The starting design was an antibody Fv modelled against 7,8-dihydroneopterin aldolase from Gammaproteobacteria. Every structure and every effect on binding described here was a computational prediction, not a measurement. Residues are numbered sequentially along each chain, and those of the antibody are marked heavy or light.

Target sequence: MLDIVSVKGLKVSTTIGILDWEKEILQPLVIDLDMYHSCQEAAVTGNIYDALDYAAVSESVRTLLQGSAWGLIETVAEDVAKHIMERFNVRGMTICVKKPTAVAEAEYVSVTITRGVVSA

Starting design: VH: EVKLQESGPSLVKPSQTLSLTCSVTGDSVTSRFWSWIRQFPGNRLEYMGFVSKSGNPYYNPSLKSRISITRDTSKNQYYLDLNSVTTEDTAVYYCANFLMEYWGQGTTVTVSS VL: DIELTQSPATLSVTPGNSVSISCRASQSRNGWYALFFMFWYQQKSHESPRLLIKYGSQLESGIPSRFSGSGSGTDFTLSINSVETEDLAVYFCQQLSGGRFTFGGGTKLEIK

Structure prediction before any mutation:
């Protein structure tokens, strides 16, 4: 059974959308991450290098999203998941990418994907 | 540095077409979205529309049947045409980029017989 | 269409004092992101408008830090701390929704 390290409500402003005018502005995305990880070693040793560095994950995601212009939130979800899994040795995760500005009458439109190993 | 300059007639008769030019320097007309905005007597501002990097226009619905925004990439200019003008179209006309970070100086157009 | 109502229409202030200019949207853009689509402009006599604040609170390059933007829901504010004589101008709020911009009616700041 794997533990979950979560980052919820990560707000990142980037260029996102397929409409012509969307390519000229920043819009917010809200990102929820669930990263499957064993927390036991860090809890026992107290060593920060045995724990998943969720602050570093969060900053890395911000840098990735702000380094490009994006079209679909599906692409954001796939690229962020791949980025986290490769760079932080996360073997499985769930990501939800929310676009609050996509539909005026809705709180947000989102995509949720799960990749990698999510159970022992 | 991006600079914008409006040019065109200062007086247009009712029912005619108002035609204005915005000359862009310091950037290519194809590298940004470009807007037209007007300011009526009494300070009210109205967004008129834009032309995209691809040359596709967007028009304020209140003007849709009368407005055309086009560009000429070889002259590095974009244009406003407003058909069938009335005295209510008397305003200062500005060109700007999409987010209005850069504005032209404005050109006053009076519609009068 | 979203209408923006600015208040007051005219504001008189002694240099060194602080002021706030209100902008109210006719329709709720529920959620925290409503501020993100608000912009503020300064227009001095015989000049073009000048962008002050973008995305609700981000100061445009070259704008003094005495200007700030805030708000949520339908209510947005431009604040000017320690007003200076060069701040004599008309101030406009603006919002972006669905590729369409609308402006508030303006607030004239007068210096006593």
């Amino acid at each position: 059974m794997l533990d979950i390290v979560s980052v919820k409500g990560l707000k990142v402003s980037t260029t996102i959308g397929i409409l012509d005018w969307e390519k000229e502005i920043l819009q917010p995305l809200v990102i929820d991450l669930d990263m499957y990880h064993s927390c036991q070693e860090a809890a026992v040793t107290g060593n920060i290098y045995d724990a998943l560095d969720y602050a570093a994950v969060s900053e890395s995601v911000r840098t990735l999203l702000q380094g490009s212009a994006w079209g679909l939130i599906e692409t954001v979800a796939e690229d962020v998941a791949k980025h986290i899994m490769e760079r932080f040795n996360v073997r499985g995760m769930t990501i939800c990418v929310k676009k609050p500005t996509a539909v005026a009458e809705a709180e947000y439109v989102s995509v949720t994907i799960t990749r990698g190993v999510v159970s022992a | 540095e991006v600079k914008l300059q409006e040019s065109g007639p200062s007086l247009v008769k009712p029912s005619q077409t108002l035609s204005l030019t915005c000359s862009v320097t310091g950037d290519s007309v194809t590298s940004r979205f470009w807007s037209w905005i007007r300011q009526f007597p009494g300070n009210r501002l109205e967004y008129m529309g834009f032309v995209s990097k691809s040359g596709n226009p967007y028009y304020n619905p209140s003007l849709k049947s009368r407005i055309s925004i086009t560009r000429d990439t070889s002259k590095n200019q974009y244009y406003l045409d407003l058909n069938s003008v009335t005295t209510e179209d008397t305003a200062v006309y500005y060109c700007a980029n999409f987010l209005m970070e850069y504005w032209g100086q404005g050109t006053t157009v009076t519609v009068s017989s | 269409d979203i209408e923006l109502t600015q208040s007051p229409a005219t504001l008189s202030v002694t240099p060194g004092n602080s002021v706030s200019i209100s902008c109210r949207a006719s329709q709720s853009r529920n959620g925290w992101y409503a501020l993100f689509f608000m912009f503020w402009y300064q227009q001095k006599s015989h000049e073009s408008p000048r962008l002050l604040i973008k995305y609700g609170s981000q100061l445009e390059s070259g704008i003094p830090s005495r200007f700030s933007g805030s708000g949520s829901g339908t209510d947005f504010t431009l604040s000017i701390n320690s007003v200076e004589t060069e701040d004599l101008a008309v101030y406009f709020c603006q919002q972006l929704s669905g590729g369409r911009f609308t402006f508030g009616g303006g607030t004239k700041l007068e210096i006593k």

The heavy chain sat over a short target helix. Heavy Phe33 lay against Asp20, Trp21 and Glu24, heavy Lys53 formed a salt bridge with Glu24, and heavy Phe98 and Leu99 met the adjoining Ile25. In CDR-L1, light Trp32, Tyr33, Phe36 and Phe37 covered the target strands around Lys11, Ser13, Gln27 and Pro28 and the loop bearing Pro100 and Thr101. Light Tyr55 hydrogen bonded to the backbone of target Leu26, and light Leu96 touched target Trp21 and Ile25.

Design 1 combined heavy S52A+L99F with light L96F+G99F, and predicted affinity fell sharply. In the parent sequence, both leucines had rested on target Ile25, while heavy Ser52 grazed target Asp20 and light Gly99 grazed target Trp21. The variant could not be placed reliably. Three new phenyl rings may have crowded the surface around Trp21 and Ile25, although no single change could be blamed.

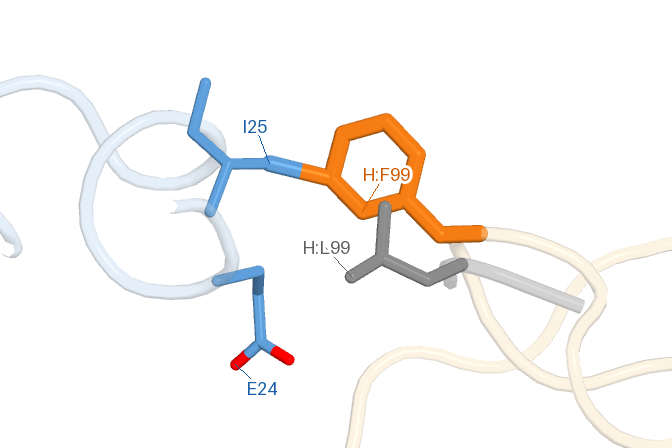
Heavy L99F beside target Glu24 and Ile25, with the old side chain in gray, the new one in orange and target residues in blue. Only one of the repeated predictions is pictured each time, with dashes for its possible hydrogen bonds; the text counts only contacts that most of the models share.

Where light Y55H was made, in design 2, computed affinity slipped. This CDR-L2 tyrosine had lain against target Leu26 and bonded to its backbone. With histidine, the binding mode became uncertain. A smaller, more polar ring was probably a poorer partner for this aliphatic stretch.

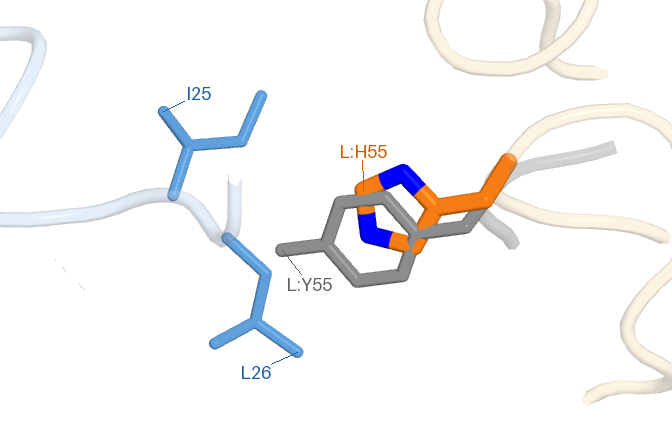
Light Y55H with target Ile25 and Leu26.

With light Y55E, design 3 was predicted to bind the target less readily. It too lacked a dependable pose. Glutamate removed the ring altogether and would have brought a charge toward target Ile25 and Leu26, where giving up its water was likely to be costly.

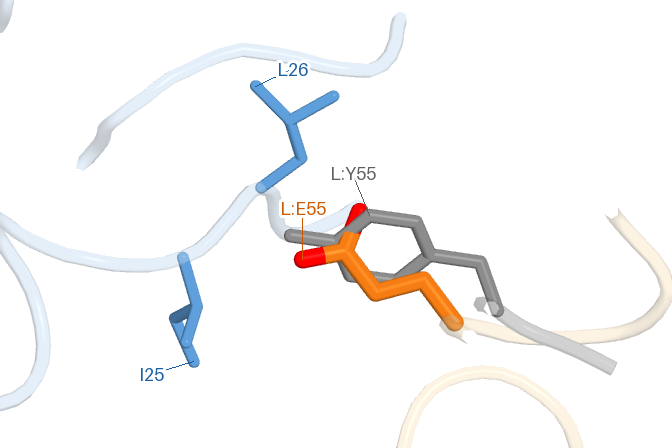
Light Y55E with target Ile25 and Leu26.

Once heavy S52R was made, design 4 was expected to grip the target about as tightly as the parent sequence. The CDR-H2 serine had only brushed target Asp20, whereas arginine lay against it and formed a salt bridge. The cost of desolvating the pair and ordering a long side chain may have cancelled the attraction, and the change was not kept.

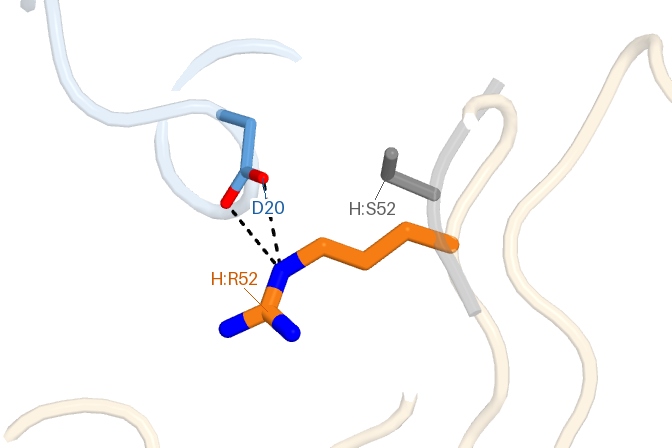
Heavy S52R with target Asp20.

Carrying light Y55F, the modelled complex of design 5 appeared as stable as that of the parent sequence. The hydrogen bond to target Leu26 disappeared, and the ring settled on target Ile25. Neighboring contacts were reshuffled: light Asn30 gained a backbone hydrogen bond with target Ala104, for example, while heavy Phe98 left target Ile25. Read alongside histidine and glutamate, this suggested that the nonpolar ring mattered more than its hydroxyl. Tyrosine was retained.

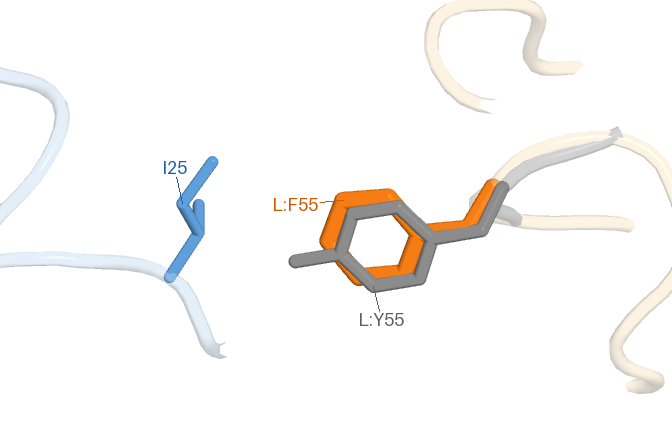
Light Y55F with target Ile25, the old binder being laid onto the new pose.

Design 6 introduced light Y33L, and predicted affinity rose. Leucine kept the tyrosine's contacts with target Pro100 and Thr101 and added one with target Pro28. Light Trp32 also reached target Pro100, and heavy Asn56 gained a hydrogen bond to target Asp20. A compact, branched side chain seemingly fitted better between the two prolines and let the Fv settle against the target. This design became the parent sequence.

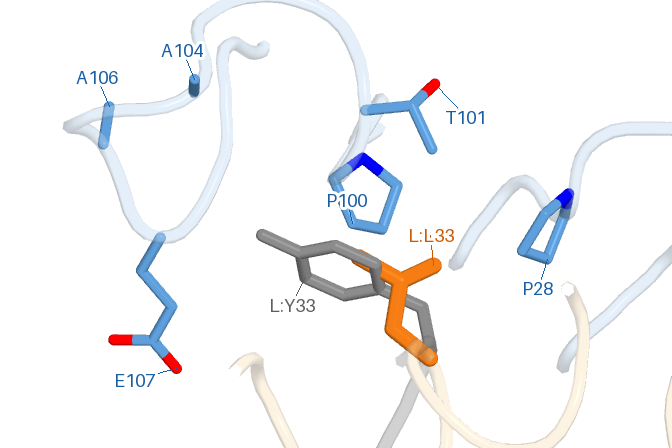
Light Y33L with nearby target residues, including Pro28, Pro100 and Thr101.

Where light F37W was made, in design 7, computed affinity dropped steeply. The phenylalanine had by then been touching target Gln27, Pro28 and Thr101. Tryptophan exchanged Pro28 for Ile25, and the bond from heavy Asn56 to target Asp20 was lost. The larger indole may have displaced the Fv enough to disturb the heavy chain's contacts.

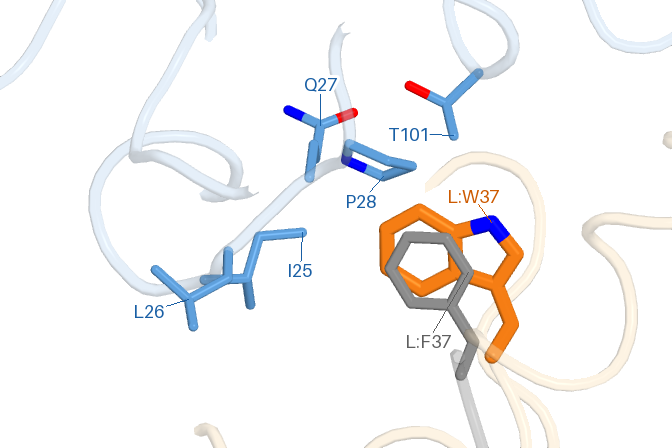
Light F37W with target Ile25 through Pro28 and Thr101.

With light F37L, design 8 was predicted to bind less readily. Leucine reached only target Thr101, abandoning Gln27 and Pro28. Light Trp32 came away from target Pro100, and heavy Asn56 again lost target Asp20. Since both a larger and a smaller side chain fared worse, the site appeared to suit the size and shape of phenylalanine, which stayed.

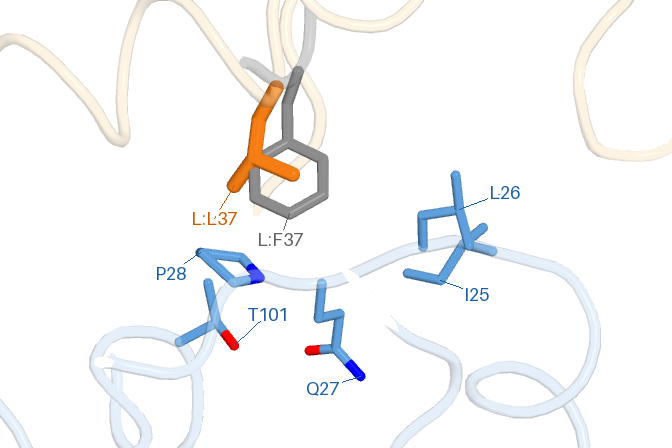
Light F37L with target Ile25 through Pro28 and Thr101.

Once heavy F33H was made, design 9 was expected to grip the target more tightly than the parent sequence. Histidine gave up this CDR-H1 position's contact with target Trp21 but remained against Asp20 and Glu24. Its side chain hydrogen bonded to the Asp20 backbone, and its own backbone bonded to Glu24. Heavy Ser52 and Tyr58 also gained hydrogen bonds to target Asp20, and heavy Lys53 drew against target Glu24. A smaller, polar ring probably suited this acidic patch and let CDR-H2 close around it. The change was carried forward.

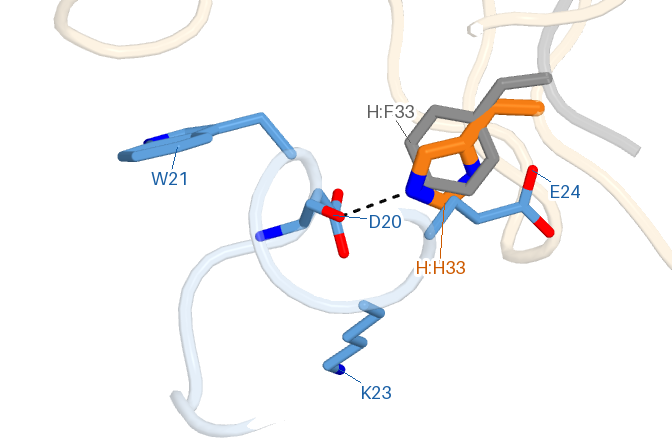
Heavy F33H with target Asp20, Trp21, Lys23 and Glu24.

Carrying light L96V+S97N+G98R+R100L, all in CDR-L3, the modelled complex of design 10 appeared more stable than that of the parent sequence. Light Val96 preserved the contact with target Ile25, and light positions 97 and 100 had no persistent target contact before or after. Where glycine had merely skimmed target Trp21, light Arg98 lay against it and hydrogen bonded to the backbone of target Thr101. Arginine can both cover an indole and donate to a carbonyl, making this a plausible source of the gain, but it was not tested alone. All four changes entered the parent sequence.

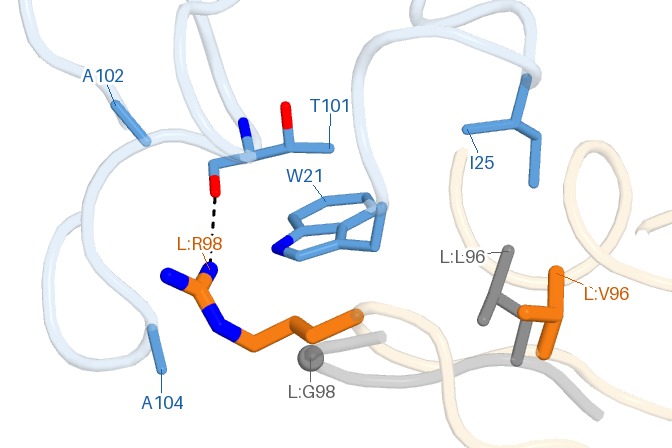
Light G98R and L96V with target Trp21, Ile25, Thr101, Ala102 and Ala104.

Design 11 introduced heavy S52Q, and predicted affinity fell substantially. Glutamine still touched target Asp20 but lost the serine's hydrogen bond, and heavy Asn56 and Tyr58 lost theirs as well. The longer side chain apparently disrupted the whole group of donors. Arginine had been tolerated here, but it offered a compensating charge and was tried before this network had formed.

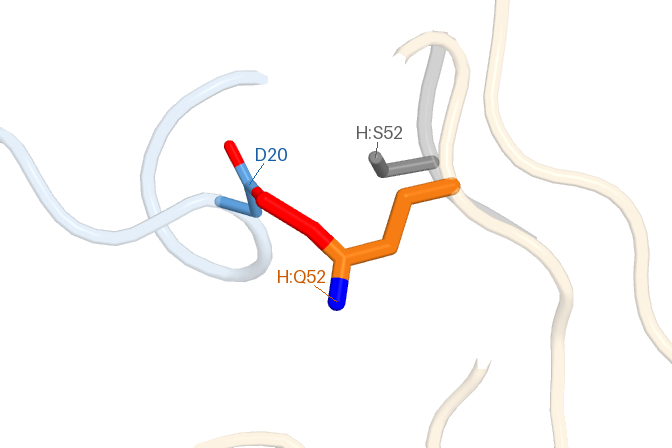
Heavy S52Q with target Asp20.

Where light R29G was made, in design 12, computed affinity was essentially preserved. Neither residue at this CDR-L1 position engaged the target steadily. Light Arg98 picked up a contact with target Ala104 without evident benefit, and the parent sequence was left as it was.

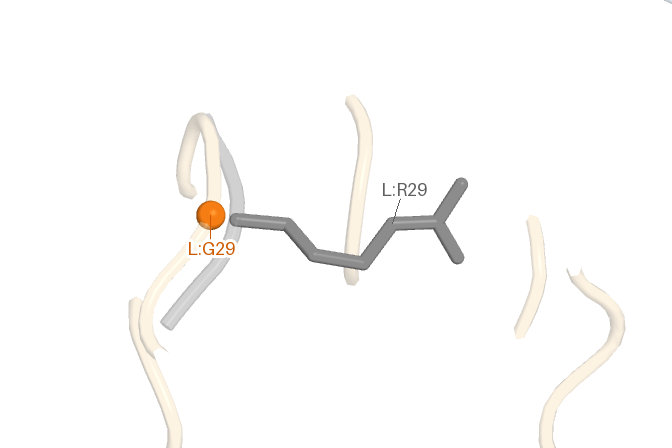
Light R29G, with no target residue close enough to be drawn.

With heavy R32S+S52D+S54R+F98L, design 13 was predicted to bind far less readily. Heavy Arg32 and Ser54 had been marginal contacts, but heavy Ser52 had bonded to target Asp20, and heavy Phe98 had covered target Trp21 and Glu24. No trustworthy pose emerged. Placing a carboxylate beside Asp20 and removing a ring from Trp21 were both plausible liabilities, though their effects were not separated.

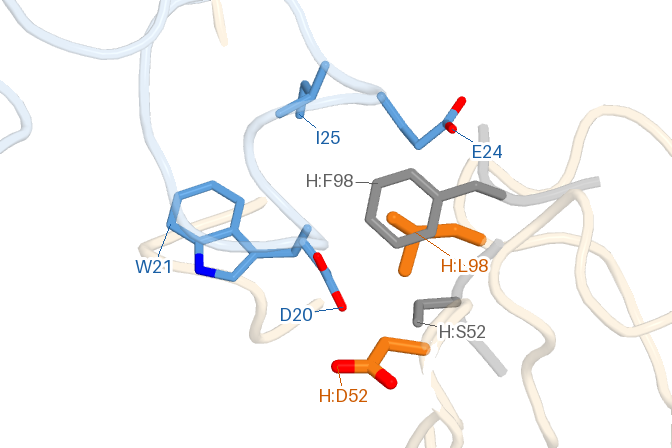
Heavy F98L and S52D with target Asp20, Trp21, Glu24 and Ile25.

Once heavy S54E was made, design 14 was expected to hold the target about as firmly as the parent sequence. Serine had sat at the fringe of target Asp20. Glutamate formed a salt bridge with target Lys23 but also came near the negative charge of Asp20, and heavy Lys53 no longer rested against target Glu24. The gain and the penalties seemed to offset each other, and serine was kept.

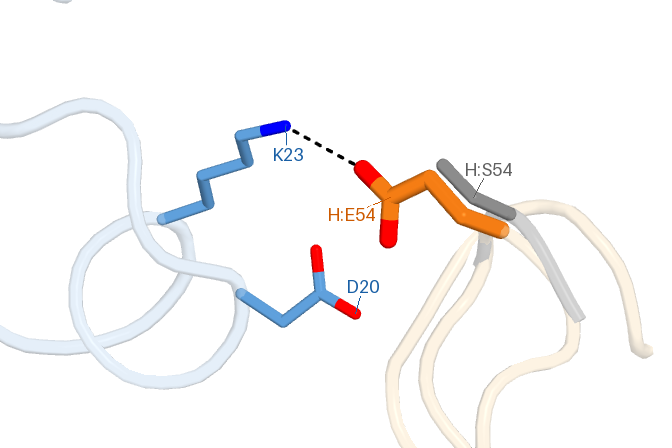
Heavy S54E with target Asp20 and Lys23.

Carrying light Q58T, the modelled complex of design 15 appeared as stable as that of the parent sequence. This CDR-L2 position made no lasting contact with the target as either glutamine or threonine, and the change was not adopted.

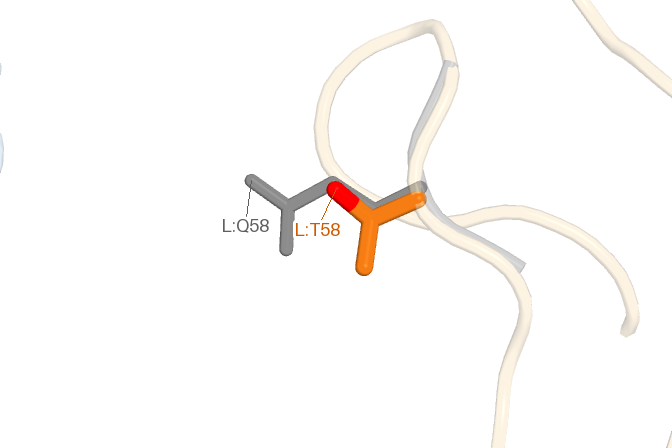
Light Q58T, with no target residue within drawing range.

Design 16 introduced light E60Q, and predicted affinity stayed about the same. Neither side chain engaged the target, so the charge removed from CDR-L2 probably lay too far away to matter. Glutamate was retained.

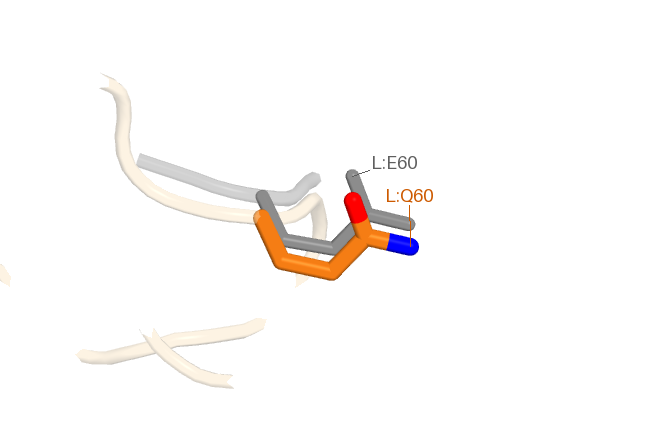
Light E60Q, with no target residue near enough to be shown.

Where heavy H33N+F98Y and light W32I+Y55W were combined, in design 17, computed affinity declined severely. All four positions had been in the interface: heavy His33 at target Asp20 and Glu24, heavy Phe98 at target Trp21 and Glu24, light Trp32 across target Lys11, Pro28, Val30 and Pro100, and light Tyr55 at target Ile25 and Leu26. The variant had no well-defined pose, so contacts could not show which change was responsible.

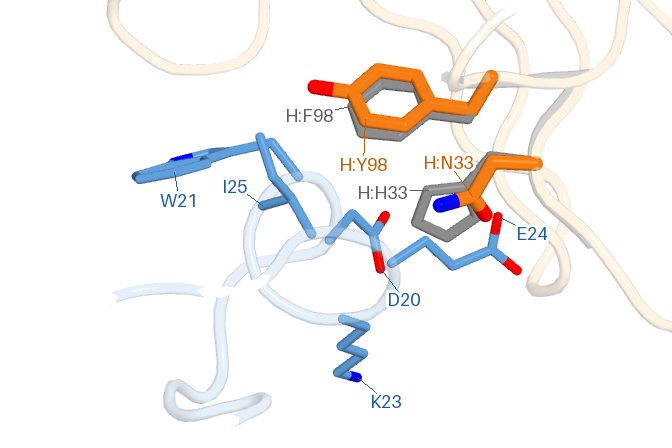
Heavy H33N and F98Y with target Asp20, Trp21 and Lys23 through Ile25, the variant being laid onto the earlier design's pose.

The best sequence overall was design 10, which carried heavy F33H and light Y33L+L96V+S97N+G98R+R100L. It was predicted to bind far better than the starting design, and its interface was modelled with confidence.

Final design: VH: EVKLQESGPSLVKPSQTLSLTCSVTGDSVTSRHWSWIRQFPGNRLEYMGFVSKSGNPYYNPSLKSRISITRDTSKNQYYLDLNSVTTEDTAVYYCANFLMEYWGQGTTVTVSS VL: DIELTQSPATLSVTPGNSVSISCRASQSRNGWLALFFMFWYQQKSHESPRLLIKYGSQLESGIPSRFSGSGSGTDFTLSINSVETEDLAVYFCQQVNRGLFTFGGGTKLEIK

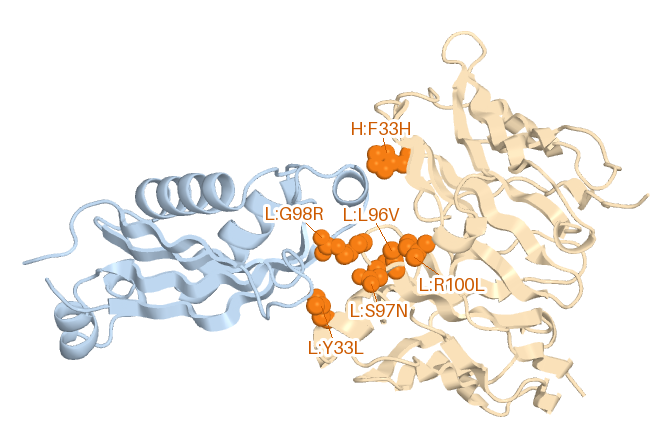
The whole final complex, with the target in pale blue, the binder in pale orange and side chains that differ from the start as orange spheres.

The predictions favored a binder that met the target's acidic helix with polar groups. Heavy His33, Ser52, Asn56 and Tyr58 hydrogen bonded to target Asp20, and heavy Lys53 paired with target Glu24. Heavy Phe50 and Phe98 and light Arg98 covered target Trp21, with the arginine also reaching the backbone of target Thr101.

Over the neighboring strands and loops, the predictions favored closely fitted hydrophobic side chains. These were heavy Leu99 and light Val96 on target Ile25, tyrosine or phenylalanine at light 55, and phenylalanine at light 37. Leucine at light 33 lay between target Pro28 and Pro100, accompanied by the rings of light Trp32 and Phe36.

The predictions argued against histidine or glutamate at light 55, a larger or smaller side chain at light 37, glutamine at heavy 52 within the Asp20 network, and replacing several established hydrophobic contacts at once. Adding a lone salt bridge or changing positions away from the target brought no predicted gain.